Engineer: Here are a bacterial TIR domain-containing protein and a nanobody designed against it.

Target: MIPQEAFLSHSSKNREFVSHLANELRRHGVPVWYSETNILGAQQWHDEIGKALRRCDWFIIVLSPDAVDSMWVKRELIFTLQDQRFEDKILPILYQPCEYTKLSWVLPSFQIINFNDNFEEGCRDLLRVFGLGYIYI

Starting nanobody: EVQLVESGGGLVQAGGSLGLSCSASGLTFSTSIMGWYRQAPGKQREFVARIMSSGSTKYADTVKGRFTISRDNAKNTVYLQMNSLKPEDTAVYYCSSLSLDFDDYWGQGTLVTVSS

Predicted starting complex, target first:
Amino acid sequence: MIPQEAFLSHSSKNREFVSHLANELRRHGVPVWYSETNILGAQQWHDEIGKALRRCDWFIIVLSPDAVDSMWVKRELIFTLQDQRFEDKILPILYQPCEYTKLSWVLPSFQIINFNDNFEEGCRDLLRVFGLGYIYI
Amino acid sequence: EVQLVESGGGLVQAGGSLGLSCSASGLTFSTSIMGWYRQAPGKQREFVARIMSSGSTKYADTVKGRFTISRDNAKNTVYLQMNSLKPEDTAVYYCSSLSLDFDDYWGQGTLVTVSS
Repeated sequence: MIPQEAFLSHSSKNREFVSHLANELRRHGVPVWYSETNILGAQQWHDEIGKALRRCDWFIIVLSPDAVDSMWVKRELIFTLQDQRFEDKILPILYQPCEYTKLSWVLPSFQIINFNDNFEEGCRDLLRVFGLGYIYI
Repeated sequence: EVQLVESGGGLVQAGGSLGLSCSASGLTFSTSIMGWYRQAPGKQREFVARIMSSGSTKYADTVKGRFTISRDNAKNTVYLQMNSLKPEDTAVYYCSSLSLDFDDYWGQGTLVTVSS
């Protein structure tokens, strides 16, 4: 089922990867949103991230050592874990090896999509969740 | 203060059944995600089961079909029914919660020993 809009939760230090992933998802007709600015405080989080999370219907979390250390990634994850709109619509993807259970003990209960070894295979596996095939260029 | 108190652990023969309970206090139970982890001697703590506030459940592959997680919001209690127990199920079982205040909470654990 194709998302109305998917929220890409990530560490700002992984933005190059997220930009590449977003372009691939958009090329396949998957609307995505991610913050292009660094969030420095709670008010800015509410004004930008909170509005996007209320609009989106899918949540993709980019797992990396930097994401594990991000209070904003953790806040975004916890919000979606407790929001029924995202039930069965939370997709963890593994960008880099990390101790992601430090973000939440709930994460091992999900099927985690591996982007660590091969980006194109990660995209194929992610797109299959939406019922889409990967289009090679 | 959040407290999670497990009970129901004990010694049981292989093939037997055991029910665990976890009573929660100091949190809003009805909106919390509740779960069970276990730790066998000399091993890392591992995921067993979790139940969302909606009642949606997930299980580790090693226990699927044998264990059932449930909750009673009126009693602030989460349960783990363990059937067809095996010696490899021997572990300390920990209750866990995730509440709206963004903190993870853990109980002290209850020991389950499955004899062959």

How does the design sit?

Analyst: All structures and binding effects here are model predictions, and experiments might disagree. Numbering is sequential along each chain, not an antibody scheme.

Binder I33 in CDR1, R50 in CDR2, S96, L98 and D104 in CDR3, and framework Y37 and W106 surround target W105, a loop tryptophan. CDR3 also meets target helix residues I78 and Q82. Binder R50 and S54 hydrogen-bond to target S109 and E87, respectively.

Engineer: The first step swaps L100S and D104E in CDR3. Is predicted binding up, down or flat?

Analyst: Sharply up. Binder D104 only rested against target W105. The longer glutamate also hydrogen-bonds to that residue's backbone and to target S104, while binder S100 largely gives up leucine's contact with target Q82. Extra reach is a plausible cause, though the swaps aren't separated. This becomes the parent, the design that further swaps build on.

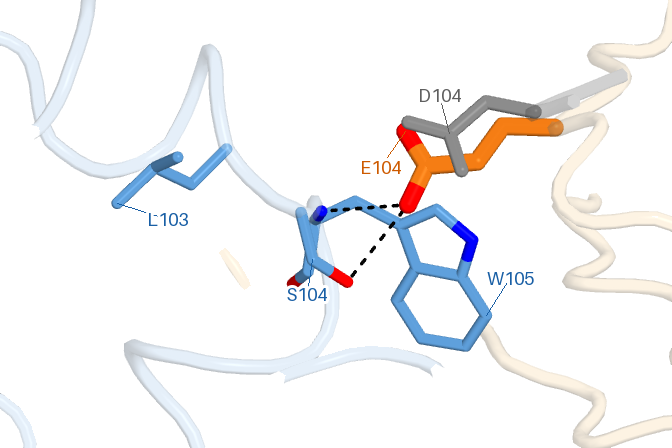
D104E beside target L103, S104 and W105, with the old side chain gray, the new one orange and target residues blue. Here and below, any dashes link polar atoms that lie close in one sampled model; the discussion ignores those that don't recur across predictions.

Engineer: Is R50L in CDR2 with E104G an upgrade or a downgrade?

Analyst: A large predicted downgrade. Binder L50 lies against target W105 and V106 but cannot make arginine's hydrogen bond to S109. Binder G104 loses the glutamate's bonds. New CDR2 contacts with target E87 and F110 apparently don't compensate.

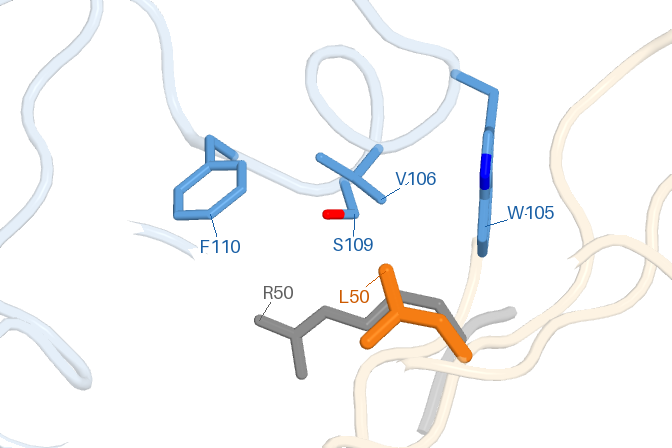
R50L with target W105, V106, S109 and F110.

Engineer: How would G35V in CDR1 and S97Y in CDR3 change the interaction?

Analyst: They are expected to weaken it greatly, leaving no reliable pose. In the parent, binder G35 grazes target W105 and the binder's S97 backbone hydrogen-bonds to it. Added bulk may crowd the tryptophan.

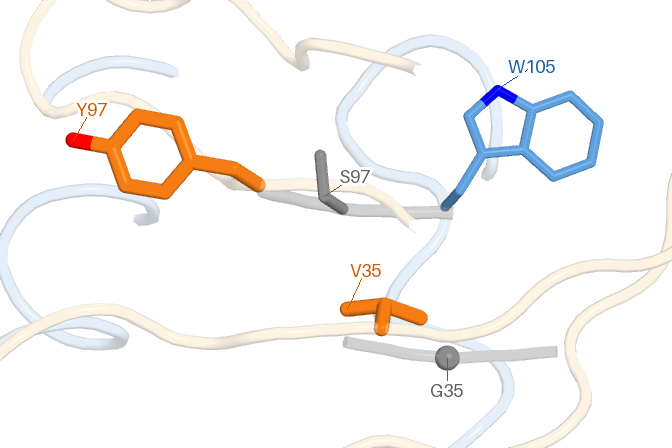
G35V and S97Y with target W105.

Engineer: Do I33S and F102W strengthen the binder's hold?

Analyst: No, predicted binding gets much weaker, and the model cannot place the binder with confidence. Binder I33 covered target L81 and W105, and binder F102 lay against target I78. Lost hydrophobic cover or an oversized ring could be responsible.

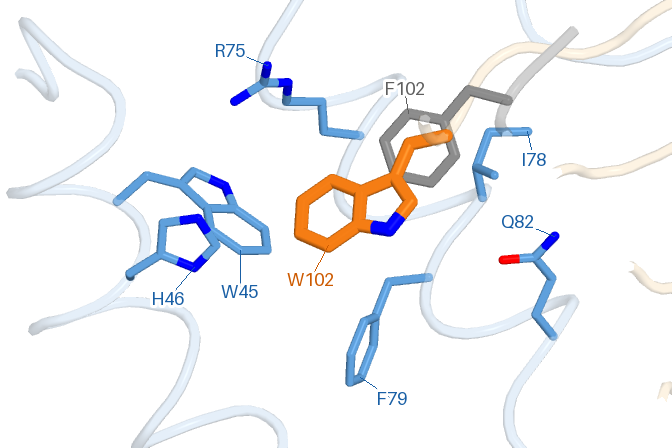
F102W with target R75, I78, F79 and Q82.

Engineer: Is K58Q in CDR2 with F102K deleterious?

Analyst: Yes, severely, in the prediction. The binder docks differently. Its residue 58 moves from the edge of target S109 to the target's N-terminus, and its residue 102 leaves target I78 for G131. These contacts describe the move without explaining it.

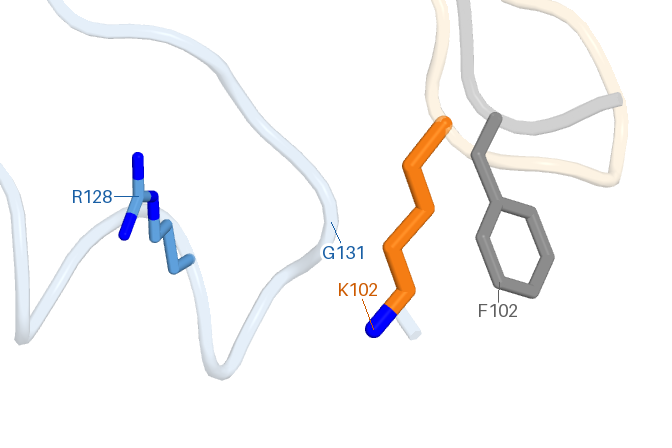
F102K with target R128 and G131, the old binder laid onto the new pose.

Engineer: Do S99P and F102G in CDR3 make it bind better?

Analyst: Yes, predicted binding goes up. Binder S99 only skimmed target Q82 in the parent, whereas P99 makes a backbone hydrogen bond to it. Binder G102 gives up most of the contact with target I78. Proline restricts a backbone and glycine frees it, so together they may let the loop settle better. Both carry forward.

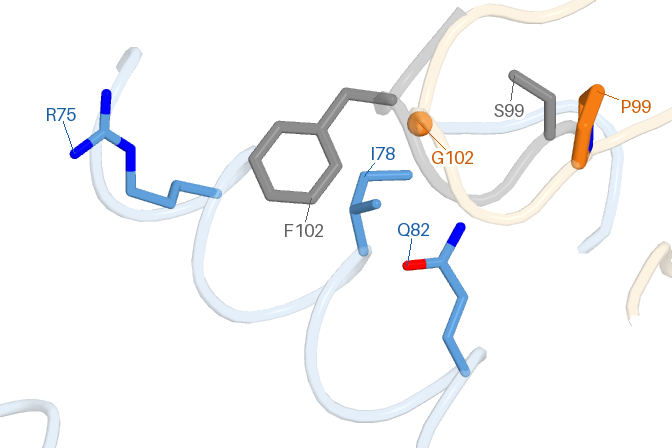
F102G and S99P with target R75, I78 and Q82.

Engineer: Binding after S54F in CDR2 and D103S in CDR3: up, down or flat?

Analyst: Up, by the prediction. Binder 54 trades its hydrogen bond to target E87 for a ring lying against Q84 and E87. Binder M52 gains contact with target L81, and binder S53 and the T31 backbone now bond to target Q82, while binder P99 lets go. Binder 103 has no lasting contact before or after, which points tentatively to the ring. This is the new parent.

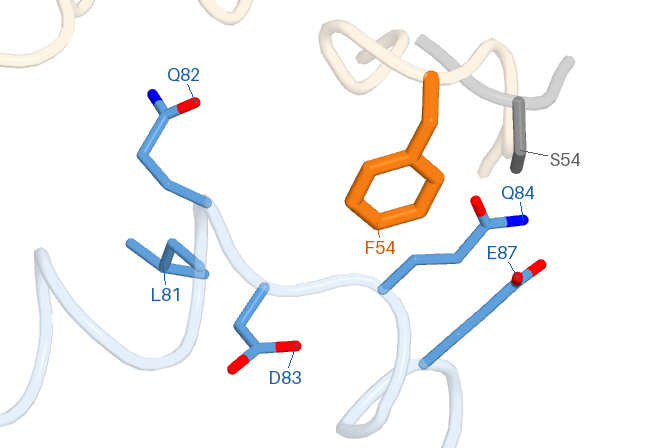
S54F with target L81, Q82, Q84 and E87.

Engineer: Is F54S with G102L an upgrade or a downgrade?

Analyst: A predicted downgrade. Serine regains its bond to target E87, but the contacts gained by binder T31, M52 and S53 vanish, suggesting the ring supports them. Binder L102 leans on target R75 and I78, losing the backbone hydrogen bond that the parent's G102 makes to target K74.

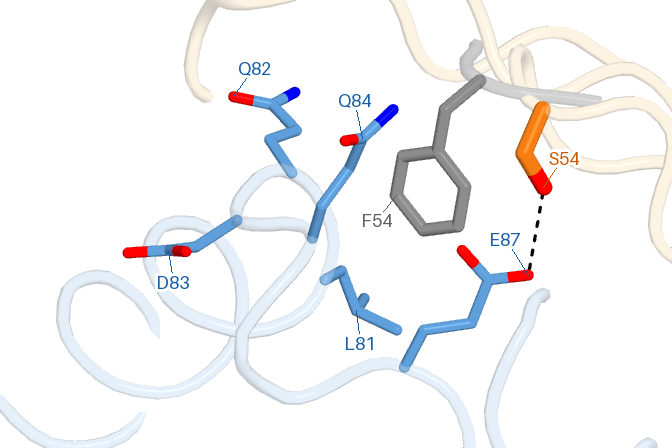
F54S with target L81, Q82, Q84 and E87.

Engineer: How would S97I and G102E change the interaction?

Analyst: They would weaken it, the model predicts. Binder I97 loses the backbone bond to target W105. Binder E102 keeps its bond to target K74 and adds a salt bridge with R75, but the parent's bridge from binder E104 to target K74 breaks. An attractive new charge pair may not repay disturbing the loop.

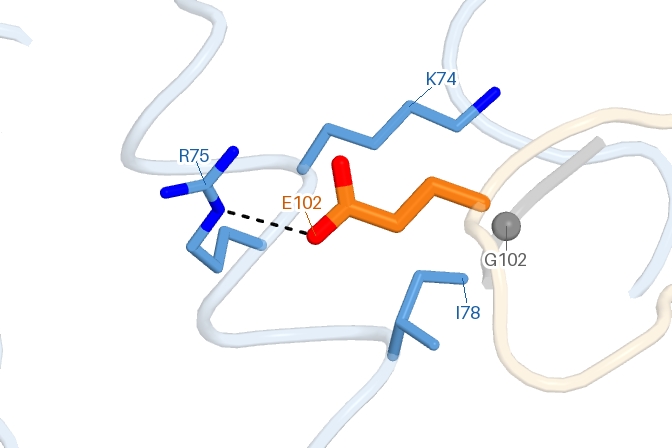
G102E with target K74, R75 and I78.

Engineer: Do S96L and G102L strengthen the hold?

Analyst: No, modelled binding gets weaker. Binder 96 still touches target W105, and binder L102 keeps the backbone bond while resting on target K74 and I78. However, binder M52 leaves target L81, binder S100 leaves target Q82, and binder E104 loses its salt bridge. The bulk may shift CDR3.

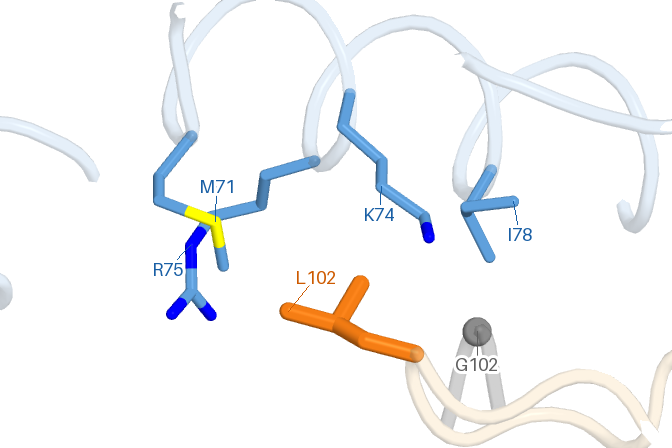
G102L with target M71, K74, R75 and I78.

Engineer: Is F54Y with S56P in CDR2 deleterious?

Analyst: No, it is predicted to be neutral, so the parent stays. Tyrosine covers target Q84 and E87 as phenylalanine does. Binder P56 still touches target E87 without serine's hydrogen bond, so that bond seems dispensable here.

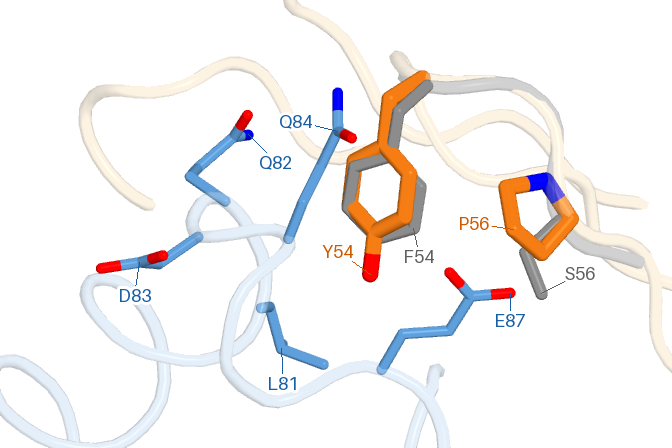
F54Y and S56P with target Q82, Q84 and E87.

Engineer: Do I33L and S56Y make it bind better?

Analyst: No, it is expected to bind worse. Binder L33 keeps isoleucine's partners, target L81 and W105, and binder Y56 touches target E87 without a hydrogen bond. Binder R50 gains a salt bridge to target E87, while binder S53 loses target Q82. The contacts don't clearly explain the drop.

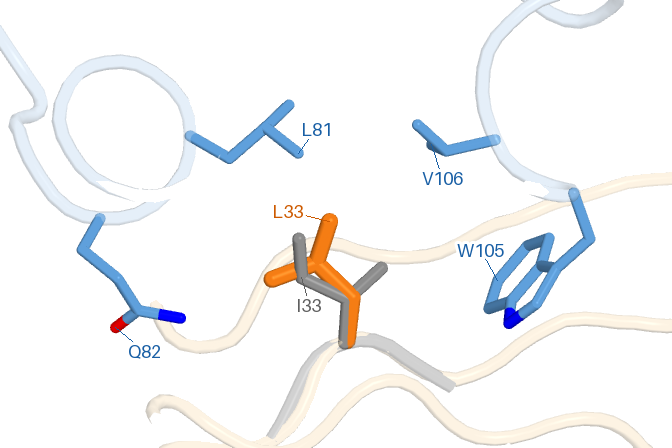
I33L with target L81, Q82, W105 and V106.

Engineer: Binding after S96G and G102L: up, down or flat?

Analyst: Far down, in the model. Binder G96 loses most of serine's contact with target W105, and binder L102 exchanges the bond to target K74 for contact with R75 and I78. Binder T31 and M52 also come away from the target helix. The drop exceeds that of the other G102L pairs, hinting that serine fills useful space beside the tryptophan.

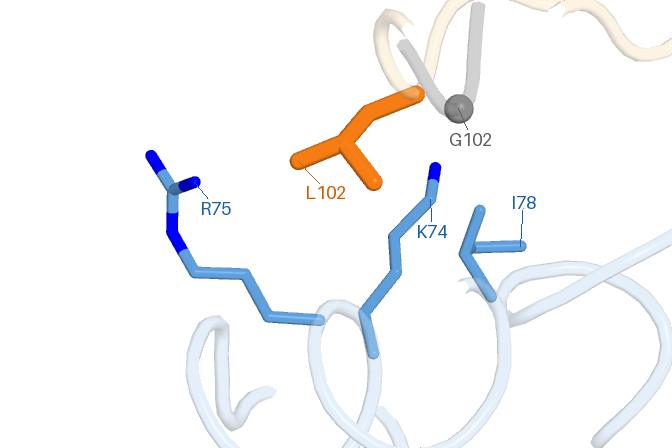
G102L with target K74, R75 and I78.

Engineer: Is P99V with E104K an upgrade or a downgrade?

Analyst: A computed downgrade. Binder 99 only brushes target Q82 either way. Binder K104 loses the hydrogen bonds to target S104 and W105 and the salt bridge with K74. A positive charge probably suits this spot poorly, with target lysines K74 and K102 nearby.

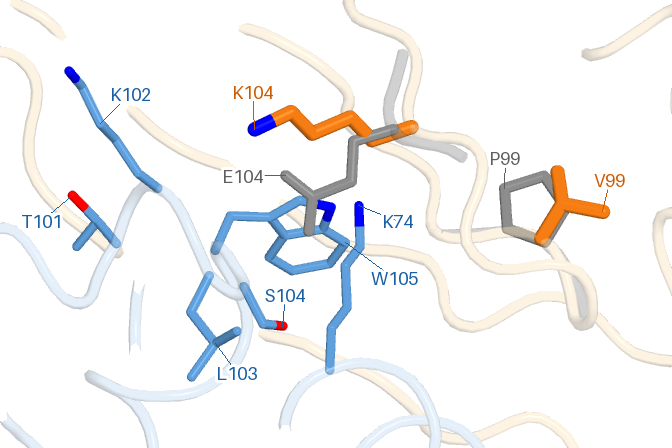
E104K and P99V with target K74, K102, S104 and W105.

Engineer: How would S53T in CDR2 and G102R change the interaction?

Analyst: They are predicted to weaken it. Binder T53 loses serine's hydrogen bond to target Q82. Binder R102 loses the backbone bond to target K74 and sits close to the like charge of R75. Repulsion may contribute, but the pair containing glutamate there also fell, so charge is unlikely to be everything.

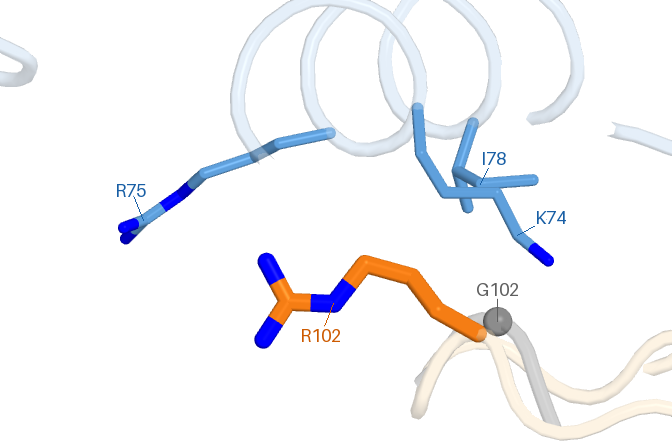
G102R with target K74, R75 and I78.

Engineer: Do F54G and G102Q strengthen the hold?

Analyst: No, predicted binding gets much weaker. Without the ring, binder 54 hardly reaches target E87, and the contacts of binder T31, M52 and S53 disappear again. Binder Q102 loses the bond to target K74 and finds no stable partner.

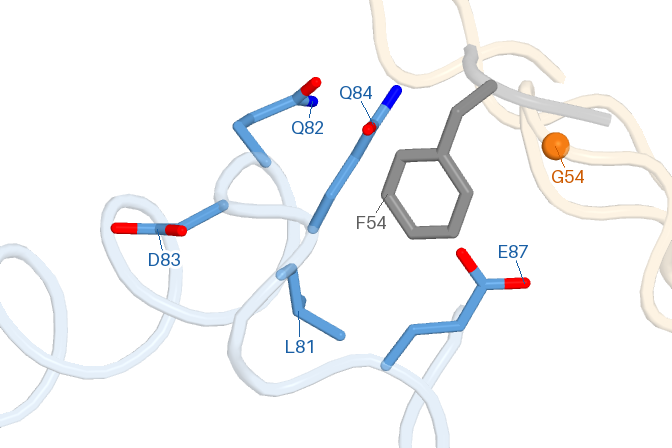
F54G with target L81, Q82, Q84 and E87.

Engineer: Which design is best overall?

Analyst: The parent carrying S54F, S99P, L100S, F102G, D103S and D104E. It has a confidently modelled interface and is predicted to bind far better than the start.

Final sequence: EVQLVESGGGLVQAGGSLGLSCSASGLTFSTSIMGWYRQAPGKQREFVARIMSFGSTKYADTVKGRFTISRDNAKNTVYLQMNSLKPEDTAVYYCSSLPSDGSEYWGQGTLVTVSS

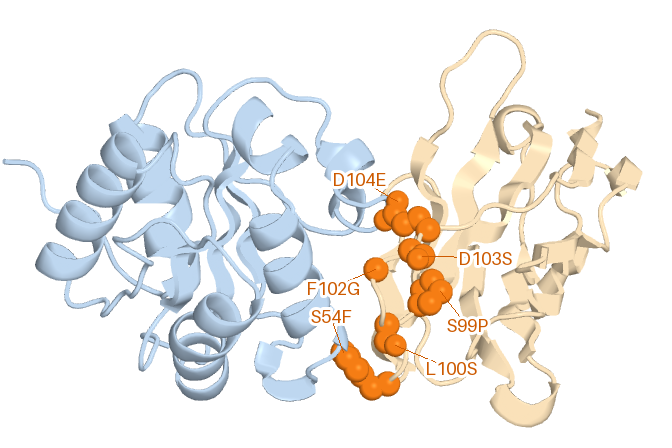
The whole final complex, target pale blue and binder pale orange, with side chains that differ from the start as orange spheres.

Engineer: What does this target want from a binder?

Analyst: The swaps came in pairs, so individual preferences are inferences. The predictions favor enclosing target W105 with binder I33, Y37, R50, L98 and W106, while keeping glycine at binder 35 and serine at 96 and 97. Binder 104 suits glutamate, which reaches target K74, S104 and the W105 backbone, and binder 50 suits an arginine bonding to target S109.

They also favor phenylalanine or tyrosine at binder 54 over target Q84 and E87, with binder M52 on target L81 and binder S53 bonding to target Q82. In CDR3, they favor proline at 99 with glycine at 102, whose backbone meets target K74.

They argue against crowding the tryptophan, shrinking binder 33 or 54, removing or reversing the charge at binder 104, and restoring a large side chain at binder 102, even one that adds contacts.